The target was Copper resistance protein C from Gammaproteobacteria.

Target sequence: MKSSNVIRSFALVLAIAAGQFSLQVAHAHAALQQSTPAANAVVASPGQIDLVFNETLIPRASRLKLLMKHGSSTMPIENFTTEIVNNGKTLRAKLPGPLAPGVYTVEYRAVGGDNHPMPGSFSFTVR

Starting nanobody, numbered sequentially along its chain: QVQLQESGGGLVQAGGSLTLSCAVSGLTFSKYNMGWFRQAPGKEREFVAAISSSGSNTYYTDSVKGRFTISRDNAKNTVFLQMNSLKPEDTAVYYCAADDQGDYGIAKEAEQYNYWGQGTQVTVSS

Predicted complex (target, then binder):
Amino acid sequence: MKSSNVIRSFALVLAIAAGQFSLQVAHAHAALQQSTPAANAVVASPGQIDLVFNETLIPRASRLKLLMKHGSSTMPIENFTTEIVNNGKTLRAKLPGPLAPGVYTVEYRAVGGDNHPMPGSFSFTVR
Amino acid sequence: QVQLQESGGGLVQAGGSLTLSCAVSGLTFSKYNMGWFRQAPGKEREFVAAISSSGSNTYYTDSVKGRFTISRDNAKNTVFLQMNSLKPEDTAVYYCAADDQGDYGIAKEAEQYNYWGQGTQVTVSS
């Protein structure tokens, strides 16, 4: 913004332009920013699994599954609870007991403010 | 259309017992995790207990562990809450809720549950 004694309409035009920039904020799809365990990590059995997203999730529409590799197929792990924390941006699985050594896949479906389901997955290994 | 209907509430003396039932229609019951929540006057709705779709996993809030038992009968599309050793602080409206993440993990937050009953009043007198 330039202001000068001669051109007062420039300041008004620049204020309008700055106001118009706020109209370009678009809702993005929910996107995974990080996970704990991280994708492809080799870890000791975790007590919890955190999926941190870029925006607040819709809790009734956002979910995760935990699958253990079993030969050429997978076996669902059902013994855990889920919660939404970190002002709605973290989907957390709490594990009541240790996971057996092996490869695990987290499959998730995240829904943010635009109501668009965003599926994704990652794996980690328990040693 | 999905309906959850609680029953079995009432007035009971401290130390007494009640069994709550929740009959569910309009969904494939065996695919849903089921939860019980309660709300005392002036308080937020709080988690009480939940049971996985298969019945294999149960979870309880600390204040009810050892006193309350959640169970389900998938042939009758019904979830139960057996409440023993009731205390005045158990006084609340009890709500049944269904979560469509039934194959994977039990939700502990009310906002994660898709369907709700109308509630049944439980009053525990001293």
């Amino acid at each position: 913004m330039k202001s000068s004694n001669v051109i007062r309409s420039f300041a008004l035009v620049l204020a309008i332009a700055a106001g118009q920039f706020s109209l370009q904020v678009a809702h993005a799809h929910a996107a995974l920013q990080q996970s704990t365990p991280a994708a492809n990590a080799v870890v000791a059995s975790p007590g919890q699994i955190d999926l941190v997203f870029n925006e607040t999730l819709i809790p009734r529409a956002s979910r995760l599954k935990l699958l253990m590799k079993h030969g050429s197929s997978t076996m669902p792990i059902e013994n855990f609870t889920t919660e939404i924390v970190n002002n709605g941006k973290t989907l957390r699985a709490k594990l009541p007991g240790p996971l057996a050594p092996g490869v695990y896949t987290v499959e998730y479906r995240a829904v943010g403010g635009d109501n668009h389901p965003m599926p994704g997955s990652f794996s980690f290994t328990v040693r | 259309q999905v309906q959850l209907q609680e029953s079995g509430g009432g007035l009971v003396q401290a130390g007494g017992s009640l069994t709550l039932s929740c009959a569910v229609s309009g969904l494939t019951f065996s695919k849903y995790n089921m939860g019980w929540f309660r709300q005392a006057p002036g308080k937020e709705r709080e988690f009480v207990a939940a049971i996985s779709s298969s019945g294999s996993n149960t979870y309880y809030t600390d204040s009810v562990k050892g006193r309350f038992t959640i169970s389900r009968d998938n042939a009758k599309n019904t979830v139960f809450l057996q409440m023993n050793s009731l205390k005045p602080e158990d006084t609340a409206v009890y709500y049944c809720a269904a979560d469509d993440q039934g194959d994977y993990g039990i939700a502990k937050e009310a906002e994660q549950y898709n369907y709700w009953g109308q509630g049944t009043q439980v009053t525990v007198s001293s």

All structures here were computed, and the effect of each replacement was inferred from those predictions rather than measured.

What K108T did, basically, was give predicted binding a large boost. In the binder's CDR3, Lys108 had rested against the target's Thr81 and formed a main-chain hydrogen bond with Thr82, both on a target strand. Threonine kept these contacts and added a hydrogen bond to the Thr82 backbone, while the binder's Tyr59 settled against the target's Asn79. Short, branched threonine favors an extended backbone, which may have suited this pairing. The variant became the running best.

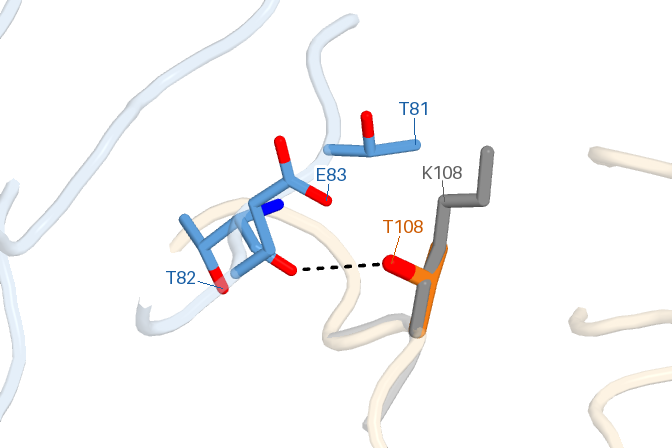
K108T beside the target's Thr81, Thr82 and Glu83, with the old side chain gray, the new one orange and target residues blue. These views use one predicted model apiece and draw its polar contacts as dashes; a bond that most other predictions lack is treated as absent in the text.

With Y59R and T108P applied together, predicted binding was much reduced, and the binder could not be placed reliably. Tyr59, in CDR2, had lain along the target's Asn79, Phe80 and Thr81, hydrogen bonding to the first two. Proline lacks a backbone NH and could have disrupted the pairing of position 108 with the target's Thr82, but either replacement might have been responsible.

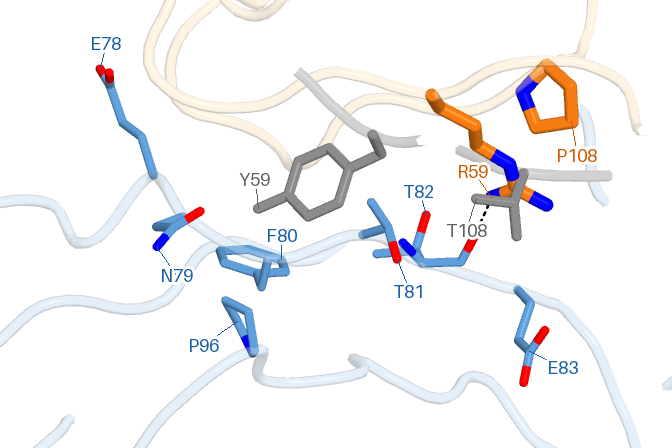
Y59R and T108P with the target's Glu78 through Glu83.

The predicted effect of T108Y was that binding got much weaker. Tyrosine kept the main-chain bond to the target's Thr82, but lost threonine's additional bond and its contact with Thr81. A new contact between the binder's Asn57 and the target's Glu78 did not compensate. The ring was perhaps too bulky to sit close to the strand.

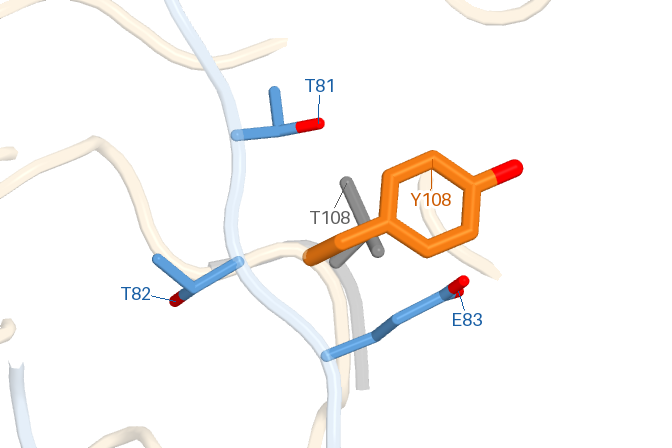
T108Y next to the target's Thr81, Thr82 and Glu83.

Following N57R, the modelled complex showed severely impaired binding. Asn57, in CDR2, had leaned against the target's loop residue Asn79, and arginine did the same, so the contacts did not explain the drop. Its positive charge found no salt bridge with the target's nearby Glu78.

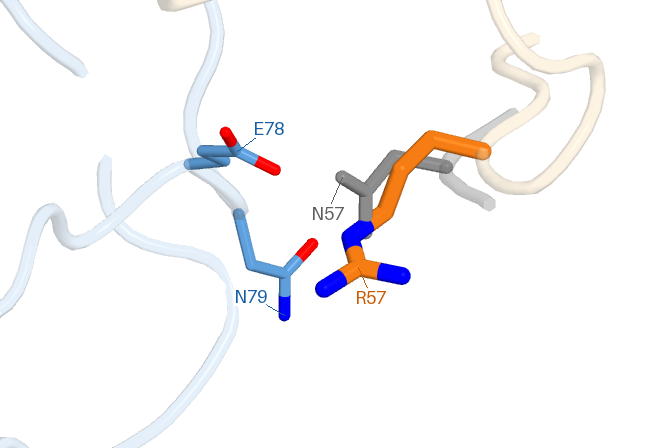
N57R near the target's Glu78 and Asn79.

With G105K, the binder was predicted to hold the target far less tightly, and its position became uncertain. Gly105, in CDR3, had only grazed the target's Leu64, Phe80 and Thr82. Such light contact can mean that a glycine occupies a space too narrow for a side chain, and lysine probably did not fit.

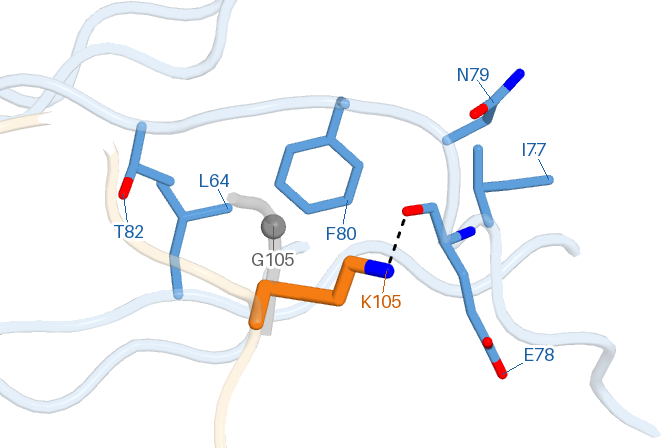
G105K among the target's Leu64, Phe80 and Thr82.

What Q112D did was sharply reduce modelled binding, leaving no dependable arrangement of the two proteins. The binder's Gln112, in CDR3, had touched the target's Pro59 and Ile84 and hydrogen bonded to Thr82. Aspartate is shorter, charged and unable to donate a side-chain hydrogen bond, so it plausibly could not fill the same role.

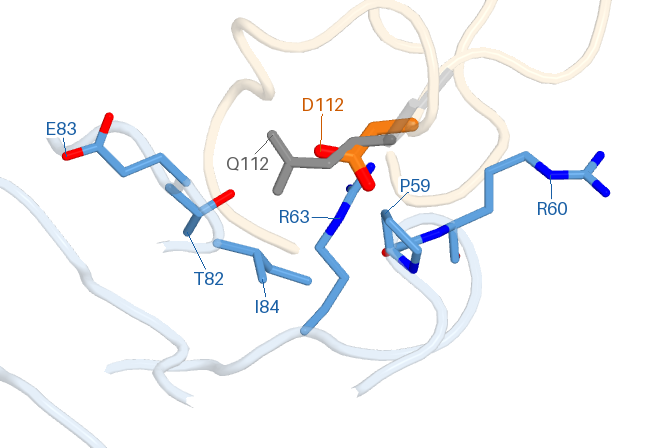
Q112D with the target's Pro59, Thr82 and Ile84.

With Y59T and Q101F applied, computed binding to the target was enhanced. Thr59 gave up tyrosine's contacts with the target's Asn79 and Phe80, keeping only Thr81. In CDR3, Phe101 preserved glutamine's contact with the target's Arg63 and also reached Ala61. Meanwhile, the binder's Thr108 lost its additional bond to the target's Thr82, and Gln112 shifted its own bond to that residue's backbone and let go of Ile84.

An aromatic ring can lie favorably against arginine, but the gain could not be assigned to either replacement alone. Both were carried into the running best.

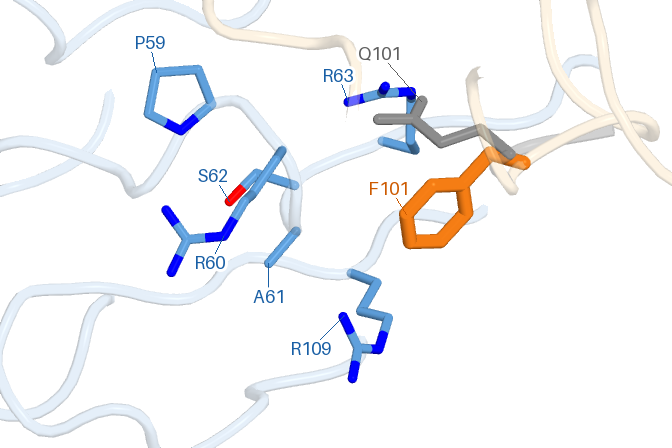
Q101F beside the target's Ala61 and Arg63.

The predicted effect of D103S was weaker binding. The binder's Asp103, in CDR3, had sat near the target's Glu78, an apparently unfavorable meeting of negative charges. Serine removed that charge but only brushed Glu78 and Lys65. The aspartate may have contributed something the contacts did not reveal.

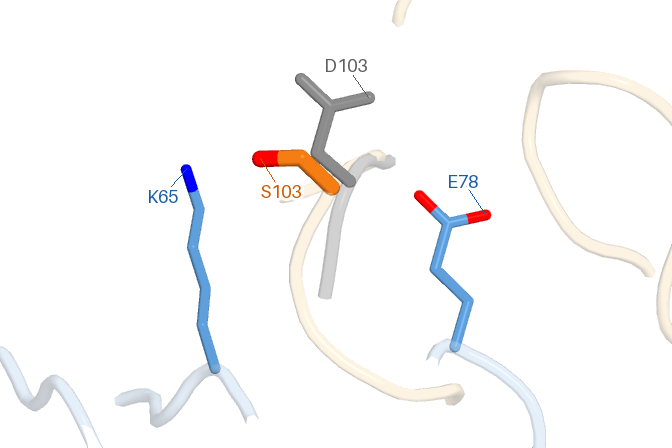
D103S near the target's Lys65 and Glu78.

Following D103Y, the complex showed impaired binding in the prediction. Tyrosine also removed the binder's negative charge, and it was large enough to lie against the target's Glu78. Since a small and a large neutral residue both fell short of aspartate, lost contact alone seemed an unlikely explanation.

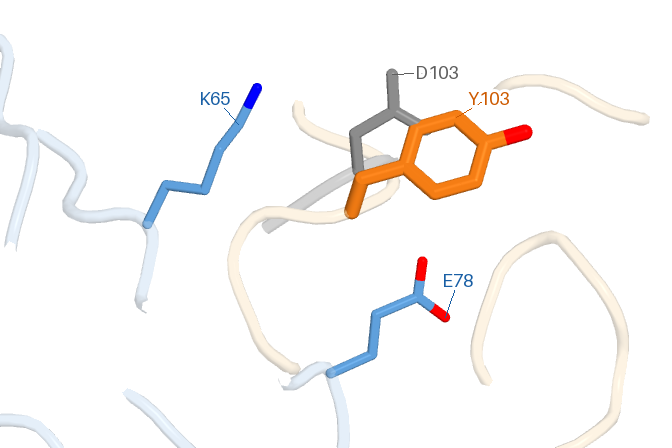
D103Y with the target's Lys65 and Glu78.

With G105D, the binder was expected to bind much less tightly, and the model found no convincing placement for it. In the running best, Gly105 lightly touched the target's Glu78, Phe80 and Thr82. Repulsion from Glu78 was possible, but positively charged lysine had fared badly too, which pointed toward crowding or a need for glycine's backbone flexibility.

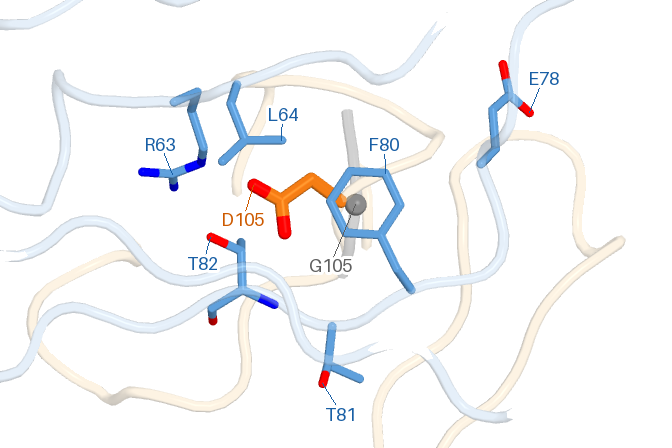
G105D laid onto the earlier design's pose, near the target's Glu78, Phe80 and Thr82.

What F101I did, basically, was reduce predicted binding. Isoleucine still touched the target's Arg63 but no longer reached Ala61. The binder's Thr108 and Gln112 returned to their earlier hydrogen bonds with the target's Thr82, without rescuing the result. This suggested that a flat ring served position 101 better than a branched hydrophobic group.

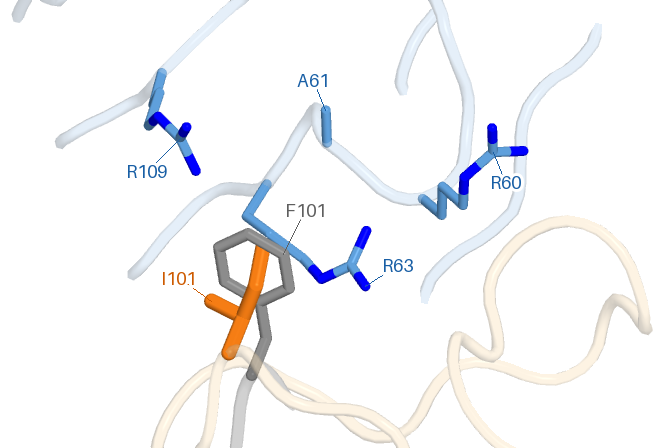
F101I next to the target's Ala61 and Arg63.

With G105N and T108I applied, modelled binding was greatly reduced, and no trustworthy complex emerged. Asparagine added bulk where glycine had skimmed the target's Glu78, Phe80 and Thr82. Isoleucine kept threonine's branching beside the target's Thr81 but lacked its hydroxyl. The earlier results at position 105 made asparagine a sufficient suspect, so this said little about isoleucine.

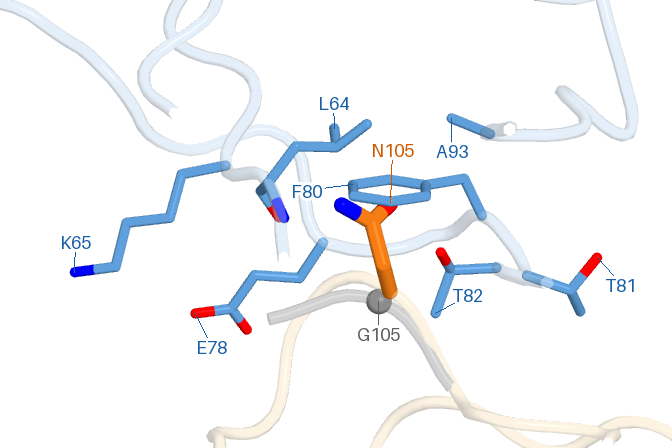
G105N laid onto the earlier design's pose, among the target's Glu78, Phe80 and Thr82.

The expected effect of T108R was far weaker binding. Arginine stayed against the target's Thr81 but lost the main-chain bond to Thr82, and the binder's Gln112 moved its bond off the Thr82 backbone. Lysine, tyrosine and now arginine had all trailed threonine, consistent with a preference for a compact residue along this strand.

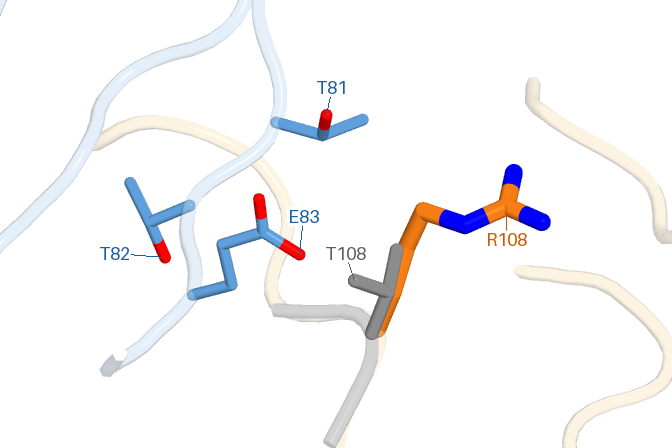
T108R beside the target's Thr81, Thr82 and Glu83.

Following D103E, the computed complex showed impaired binding. The longer side chain kept the negative charge and exchanged aspartate's proximity to the target's Glu78 for a salt bridge with Lys65. That looked like a good trade, and the contacts did not account for the loss. Aspartate's particular shape may have helped organize CDR3.

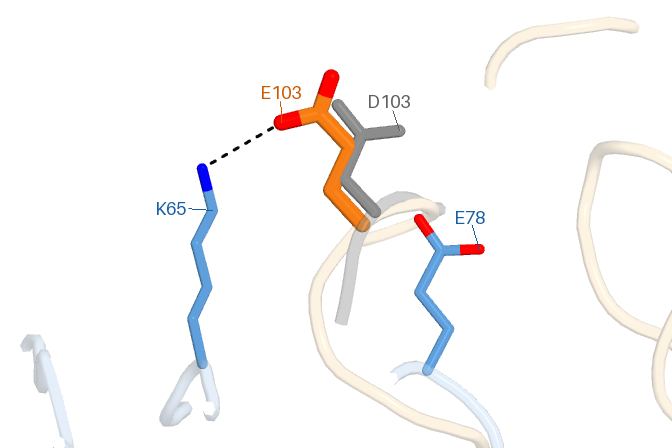
D103E with the target's Lys65 and Glu78.

With E109Q, the binder appeared in the model to grip the target more tightly. Glu109, in CDR3, had pressed against the target's Glu83, putting two acids together. Glutamine kept that contact without the charge, reached the target's Ile84 and hydrogen bonded to its backbone. Relief of repulsion and the new bond probably both helped, and this variant became the running best.

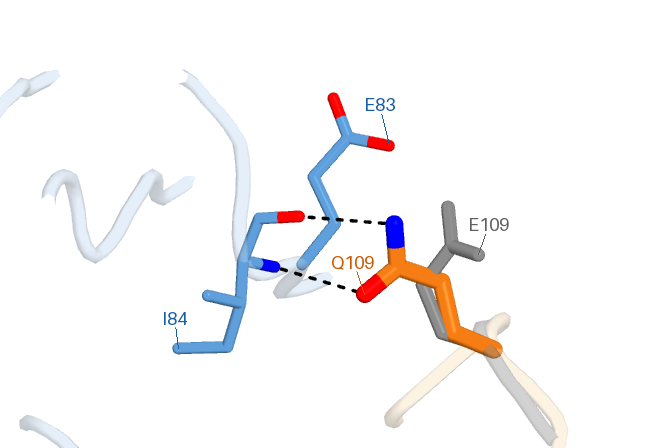
E109Q alongside the target's Glu83 and Ile84.

What F101Y did was leave predicted binding about as it was. Tyrosine maintained the ring's contacts with the target's Ala61 and Arg63 and added a hydrogen bond to the target's Arg109. The ring seemed to be what mattered, with the new bond perhaps only repaying the cost of taking those polar groups out of water. Phe101 stayed in the running best.

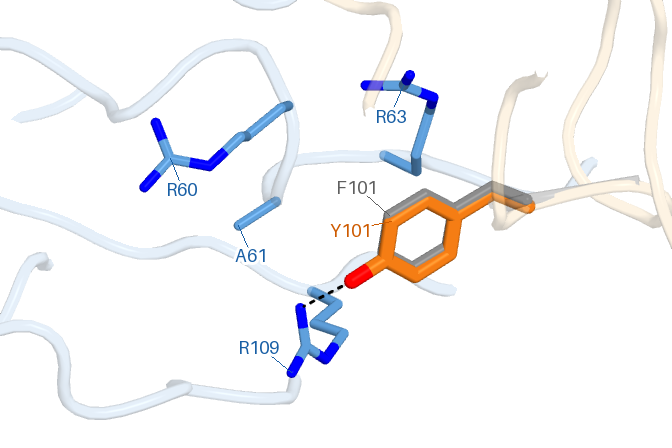
F101Y near the target's Ala61, Arg63 and Arg109.

With Q112Y applied, predicted binding was much reduced, and the binder had no reliable position on the target. Gln112 had nestled against the target's Pro59, bonding to the Thr82 backbone and, through its own backbone, to Arg63. Both a shorter acid and a bulky ring had now done poorly, suggesting a close fit for glutamine's length and amide.

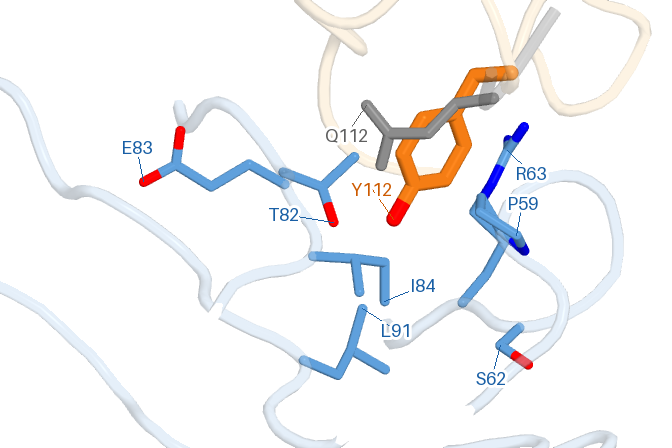
Q112Y among the target's Pro59, Arg63 and Thr82.

The computed effect of E111N was that binding got neither appreciably stronger nor weaker. Like Glu111, asparagine at this CDR3 position touched the target's Pro59, and it added a main-chain bond to Arg60. The starting design had made that bond with glutamate, so it did not require asparagine. The running best kept Glu111.

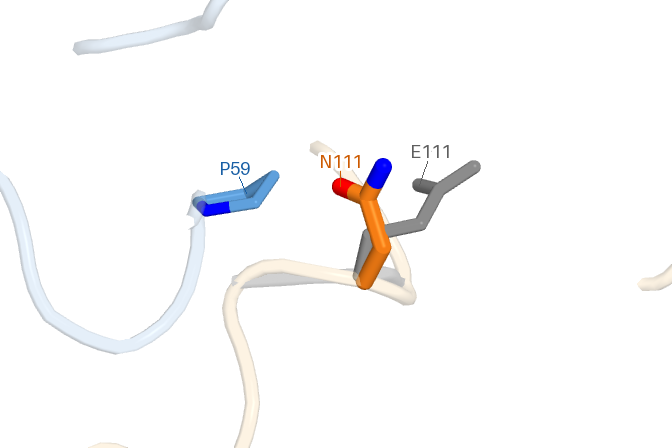
E111N next to the target's Pro59.

The best design overall carried Y59T, Q101F, K108T and E109Q. Its interface was confidently modelled, and it was predicted to bind far better than the starting nanobody.

Final sequence: QVQLQESGGGLVQAGGSLTLSCAVSGLTFSKYNMGWFRQAPGKEREFVAAISSSGSNTTYTDSVKGRFTISRDNAKNTVFLQMNSLKPEDTAVYYCAADDFGDYGIATQAEQYNYWGQGTQVTVSS

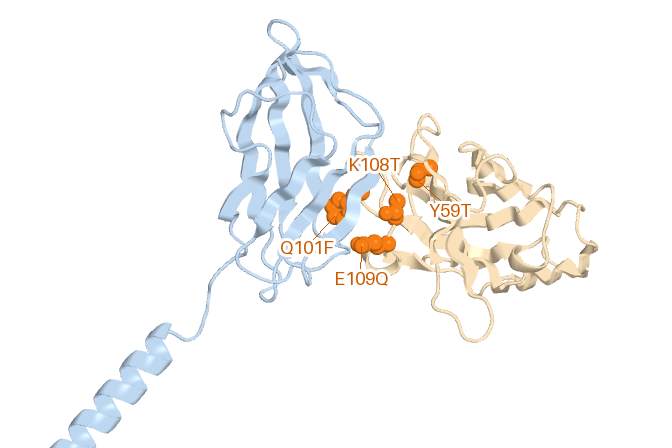
The whole final complex, with the target pale blue, the binder pale orange and side chains that differ from the start as orange spheres.

The predictions favored a binder that laid CDR3 along the target's strand from Phe80 to Ile84. The binder's Ile106 made main-chain bonds with Phe80 and Thr82, and Thr108 with Thr82. Along this stretch, the preferred residues were glycine at 105, compact threonine at 108, neutral glutamine at 109 opposite the target's Glu83, and glutamine at 112 reaching the Thr82 backbone.

Around the target's Ala61 and Arg63, the models favored an aromatic ring at binder position 101, either phenylalanine or tyrosine. The binder's Tyr104 covered the target's Arg63 through Lys65, Asp99 formed a salt bridge with Arg63, and Asn114 bonded to the Arg60 backbone, although none of these was varied. Asn57 was preferred to arginine, position 111 accepted glutamate or asparagine, and Thr59 was supported only in combination with Phe101.

The predictions argued against adding a side chain at binder position 105, placing long or bulky residues at 108, leaving an acid at 109, or exchanging Gln112 for aspartate or tyrosine. They also favored keeping Asp103, which outperformed every substitute tried despite sitting near the target's Glu78.